Edits to a minibinder against a Dietzia DUF1727 domain-containing protein

The binder covers a surface formed by two helical stretches and their neighbouring loops on a DUF1727 domain-containing protein from an unclassified Dietzia. The patch mixes aromatic and aliphatic side chains with serines and aspartates. All structures and outcomes described here come from computation, and none from measurement.

Target sequence, possibly a single domain of the protein: MGADPAAAVRAVEVVDDVAGRYSTVDVDGRAAHLLLAKNPAGWQEALGMIDASADGLVIAVNGQVADGVDLSWLWDVRFESFEGVSVYASGERAADLSVRLSYAGVEHKLEPDPLSAIRRCPPGRVEVLANYTAFRDLGRAIAARKEQQP

Starting binder, 73 residues: QNEKDEEEAYARLLELIKDFKEARKNNDPEELKEVIEKFDEMAKDYGGDPFFRRFMEHFLKDIARFFRELERQ

Binder helix 1 lies along target Ala95, Asp96, Val99, Ser102 and Tyr103. Binder helix 3 shares part of that stretch and also covers target Asp70, Leu71, Ser72, Trp75 and Asp76. Each round applies script-chosen edits to the running best, initially the starting binder, and edits are carried forward only where stated.

Round 1. The edit under evaluation is Pro50Tyr, and the result is predicted to bind more loosely than the running best. Proline in binder helix 3 rests against target loop residue Asp70, as does the tyrosine. The larger ring finds no new partner, but the contacts do not explain the decline.

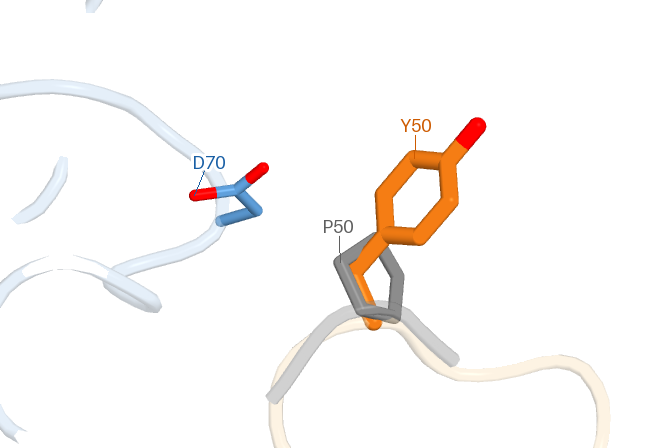
Pro50Tyr beside target Asp70, with the old side chain in gray, the new one in orange and target residues in blue. Throughout, dashed lines are the polar contacts of just the one model drawn; the text counts only contacts that most of the models share.

Round 2. Tyr10Leu is worth a look, because it is predicted to improve binding. Leucine in helix 1 keeps the tyrosine's packing against target Ala95, Asp96 and Val99 but gives up its hydrogen bond to Asp96. Binder Glu6 gains a salt bridge to target Arg93 while nearing the like-charged Asp96, and binder Arg54 loses a hydrogen bond to the backbone of target Ser72. A compact, helix-favoring side chain may fit here well enough to outweigh the lost bonds. The edit is carried forward.

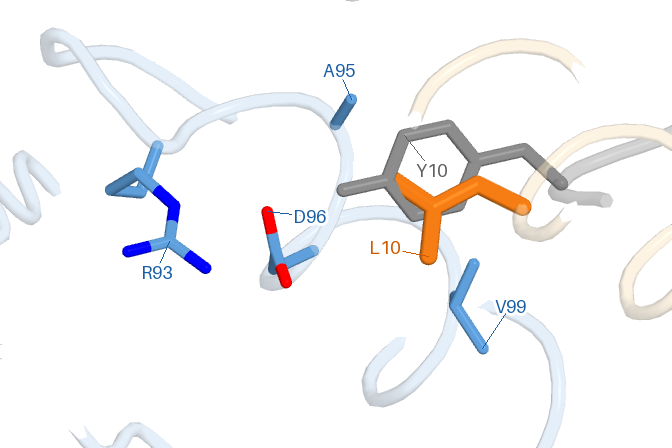
Tyr10Leu with target Arg93, Ala95, Asp96 and Val99.

Round 3. Variant Phe59Trp has far lower predicted affinity than the running best. Phe59 in helix 3 lies against target Tyr103 and forms a backbone hydrogen bond to it. The variant cannot be placed reliably on the target, so its contacts are unknown. The larger indole may not fit the available space.

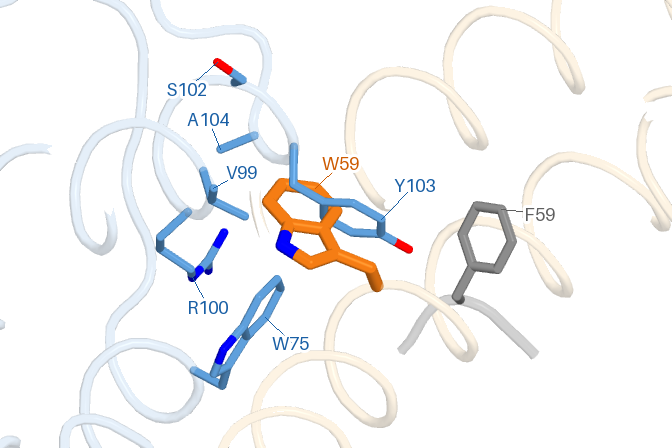
Phe59Trp, laid onto the earlier design's pose, among target residues including Trp75, Val99 and Tyr103.

Round 4. It is Arg54Gln that is evaluated, and the resulting binder is modelled as much looser than the running best. Arg54 in helix 3 lies across target Ser72 and Trp75 and forms a salt bridge with Asp76. No dependable binding mode emerges with glutamine, which is shorter and neutral and presumably cannot replace that pairing.

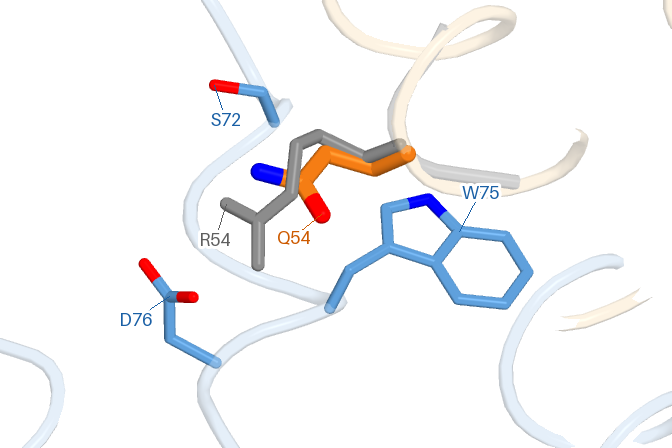
Arg54Gln with target Ser72, Trp75 and Asp76.

Round 5. Arg54Met merits attention, because it greatly impairs predicted binding. Methionine retains the packing against target Ser72 and Trp75 but cannot pair with Asp76, and binder Glu6 also parts from target Arg93 and Asp96. Since the local packing survives, arginine's positive charge appears to be an important part of its contribution.

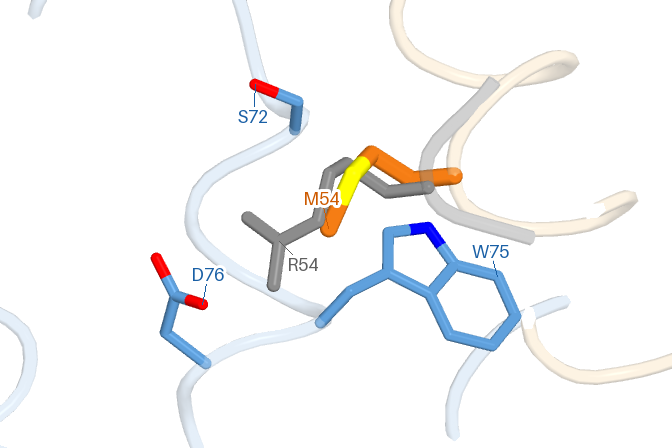
Arg54Met with target Ser72, Trp75 and Asp76.

Round 6. Variant Glu6Ser+His58Tyr+Phe59Ala has far lower computed affinity than the running best. Ser6 loses the salt bridge to target Arg93. In helix 3, Tyr58 keeps histidine's contacts with target Trp75 and Tyr103 and adds a hydrogen bond to the Trp75 backbone, while binder Phe51 reaches target Leu74. Ala59 keeps the backbone hydrogen bond to Tyr103 but loses the packing. Removal of the phenyl ring is a plausible cause, although the three effects cannot be separated.

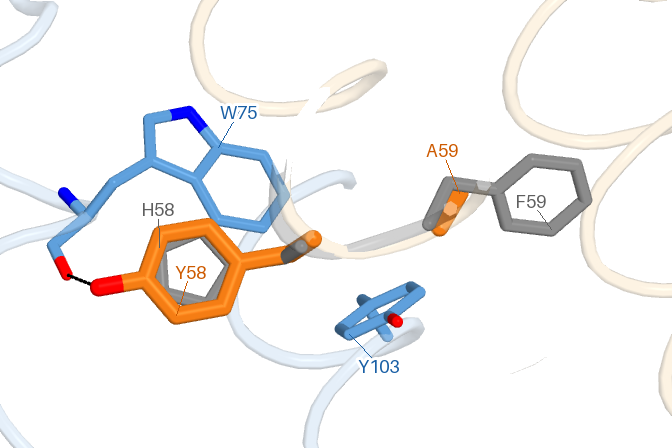
His58Tyr+Phe59Ala with target Trp75 and Tyr103.

Round 7. Under evaluation is Glu6Asp+Leu14Met+Lys21Glu, and the result is expected to bind far more loosely than the running best. Beforehand, these helix 1 residues respectively pair with target Arg93, touch Val99 and donate a hydrogen bond to the Ser102 backbone. The variant's placement is uncertain. Glutamate cannot donate lysine's hydrogen bond, but the shorter acid at position 6 or the more flexible methionine could also contribute.

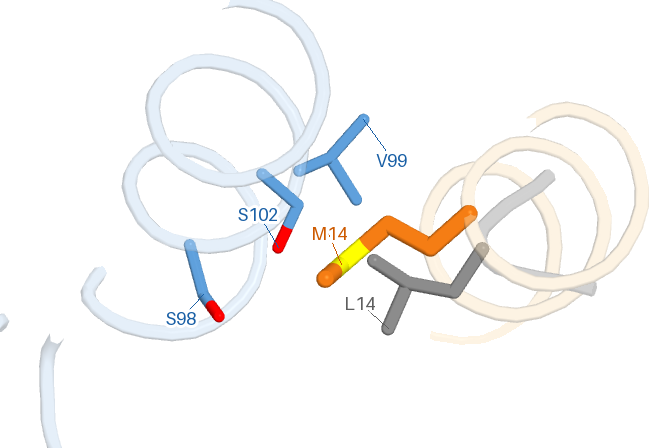
Leu14Met, laid onto the earlier design's pose, with target Ser98, Val99 and Ser102.

Round 8. Phe55Val deserves a look, because it is predicted to impair binding severely. Phe55 in helix 3 contacts both target Trp75 and Tyr103, and the variant yields no trustworthy complex. Valine is probably too short to span the two rings, and its branched shape is less suited to a helix.

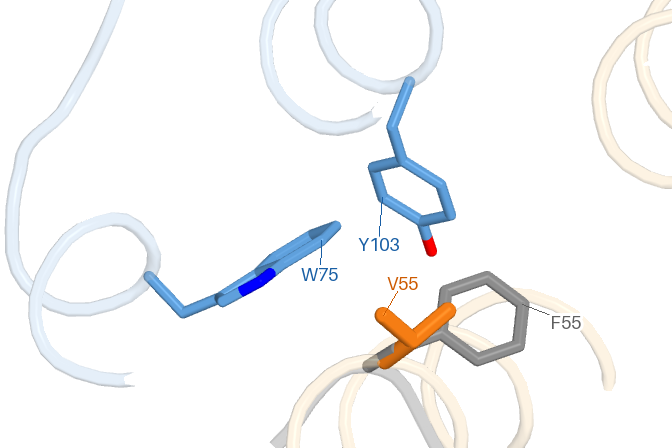
Phe55Val with target Trp75 and Tyr103.

Round 9. Variant Phe59Val has much lower modelled affinity than the running best. The ring that meets target Tyr103 is removed, and the binder's position becomes uncertain. With both tryptophan and valine faring poorly, shape seems to matter here beyond hydrophobicity alone.

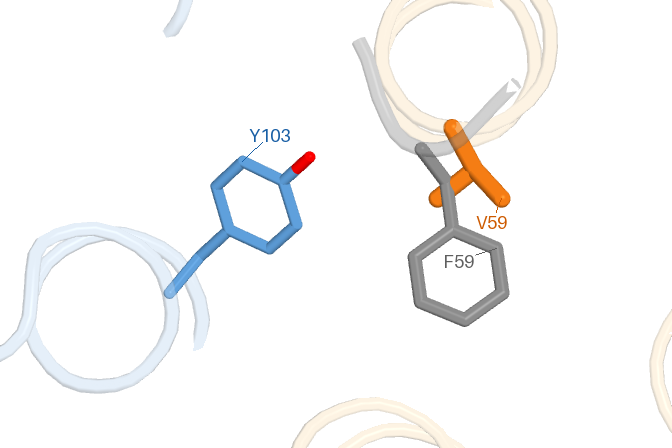
Phe59Val beside target Tyr103.

Round 10. It is Lys21His that is evaluated, and the resulting binder is predicted to be tighter than the running best. Histidine in helix 1 keeps the hydrogen bond to the target Ser102 backbone, adds one to the Tyr103 backbone and rests against Tyr103. Binder Ile17 and Phe20 gain contact with Ser102 and Tyr103, respectively. Meanwhile, binder Phe59 stops packing against Tyr103, and Glu6 leaves target Arg93 and Asp96. A closer fit around the end of this target helix probably outweighs the losses. The edit is carried forward.

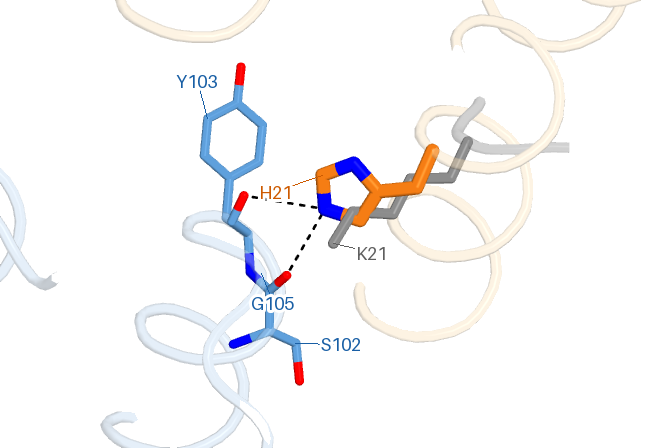
Lys21His with target Ser102, Tyr103 and Gly105.

Round 11. Arg65Val is worth a look, because it leaves predicted binding about where it is. Neither side chain at this helix 3 position makes lasting contact with the target, which is consistent with the indifference. The running best keeps arginine.

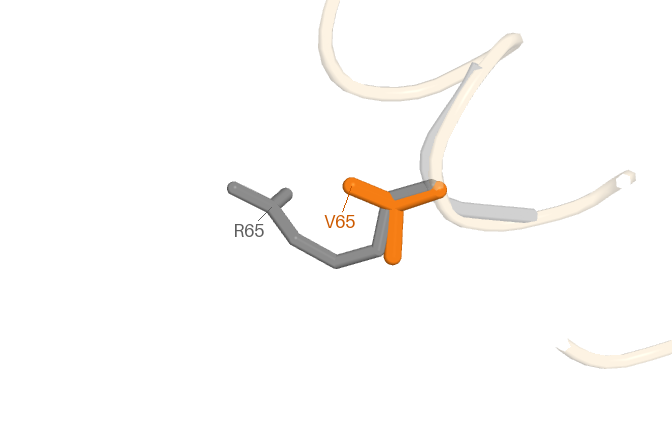
Arg65Val, with no target residue close enough to be drawn.

Round 12. Variant Asp40Asn+Phe59Leu+Phe67Trp has far lower predicted affinity than the running best. Positions 40 in helix 2 and 67 in helix 3 have no persistent target contact before or after. Leu59 keeps the backbone hydrogen bond to target Tyr103 and packs against it, while binder Phe20 loses its contact there and Glu6 returns to target Arg93 and Asp96. Altered packing between the binder's helices is possible, but no single edit can be blamed.

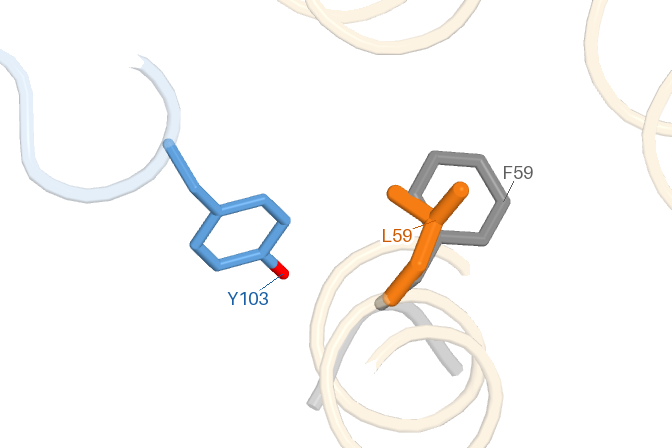
Phe59Leu beside target Tyr103.

Round 13. The edit under evaluation is Phe59Gln, and the result is computed to bind much more loosely than the running best. By now Phe59 meets target Tyr103 only through a backbone hydrogen bond, which glutamine could in principle retain, yet the variant has no reliable placement. This suggests that the phenyl ring also supports the binder's own structure.

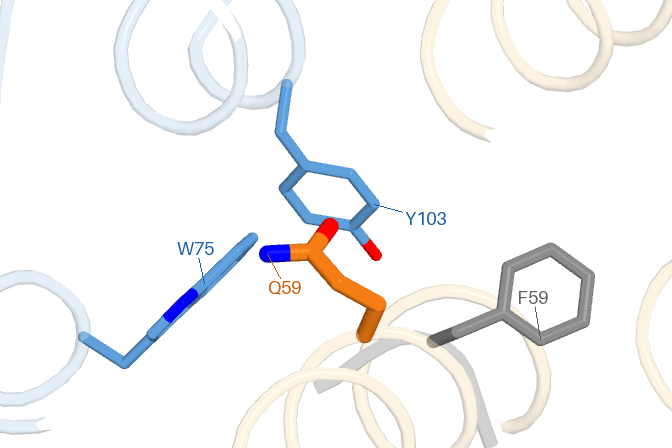
Phe59Gln, laid onto the earlier design's pose, with target Trp75 and Tyr103.

Round 14. Glu6Tyr+Pro29Leu+Asp40Asn merits attention, because it improves predicted binding. Glu6 has no stable target partner at this stage, whereas Tyr6 lies against target Asp96 and hydrogen bonds to it. Binder Phe51 also gains a backbone hydrogen bond to target Trp75. Positions 29 and 40 in helix 2 remain without steady target contacts. A neutral donor plausibly suits Asp96 better than another acid, and replacing proline might affect helix 2, but no edit is isolated. All three are carried forward.

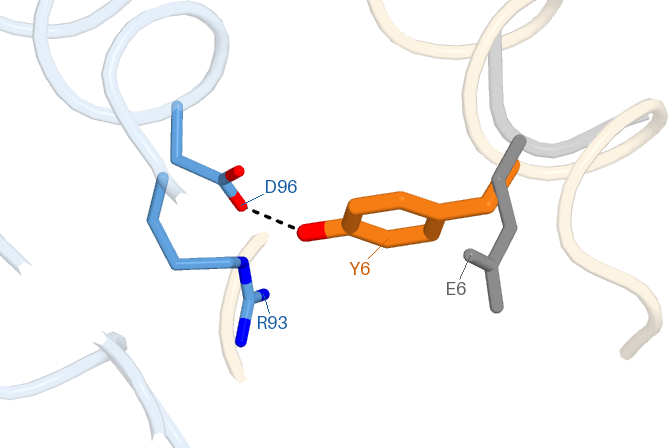
Glu6Tyr with target Arg93 and Asp96.

Round 15. Variant His58Ile has a computed affinity similar to that of the running best. Histidine packs against and hydrogen bonds with target Trp75 and Tyr103, whereas isoleucine only grazes them. Binder Tyr6 gains a hydrogen bond to target Arg93, and binder Phe59 trades its backbone bond to Tyr103 for packing. These shifts may compensate, or histidine's contacts may contribute little. The running best keeps histidine.

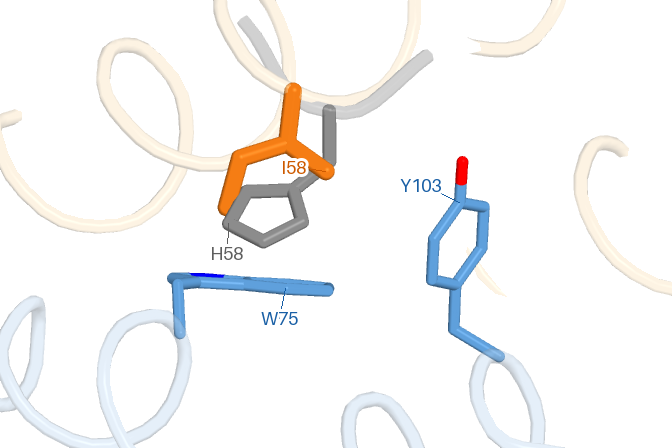
His58Ile with target Trp75 and Tyr103.

Round 16. It is Arg54Tyr that is evaluated, and the resulting binder is predicted to be looser than the running best. Tyrosine still covers target Ser72 and Trp75, but the salt bridge to Asp76 disappears. As with glutamine and methionine, the missing charge is the likely cost.

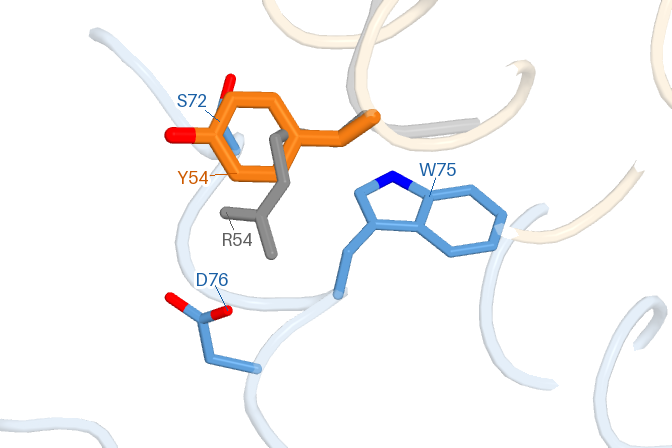
Arg54Tyr with target Ser72, Trp75 and Asp76.

The best design overall is that of round 14, carrying Glu6Tyr+Tyr10Leu+Lys21His+Pro29Leu+Asp40Asn. It is predicted to bind far better than the starting binder, and its interface is modelled with confidence.

Final sequence: QNEKDYEEALARLLELIKDFHEARKNNDLEELKEVIEKFNEMAKDYGGDPFFRRFMEHFLKDIARFFRELERQ

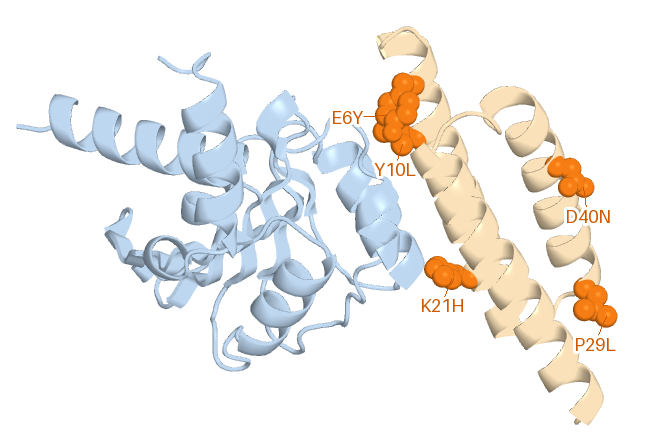
The whole final complex, with the target in pale blue, the binder in pale orange and side chains that differ from the start as orange spheres.

The predictions favor a binder that covers target Trp75, Val99 and Tyr103 with nonpolar side chains and places polar partners around them. On binder helix 3, they favor arginine at 54 opposite target Asp76, phenylalanine at 55 against both target rings, and phenylalanine at 59. Position 58 accepts histidine or isoleucine. On helix 1, they favor leucine at 10 and histidine at 21, where a ring can both pack and bond to the target backbone. Tyrosine at 6, facing target Asp96, is supported only as part of a combined change. Binder Leu13, Leu14, Ile17, Phe20 and Phe51 complete the nonpolar face, although none is tested alone. The predictions disfavor neutral replacements at 54, valine at 55, tyrosine at 50, and larger, smaller or polar substitutes for Phe59, even when that residue's direct contact with the target looks modest.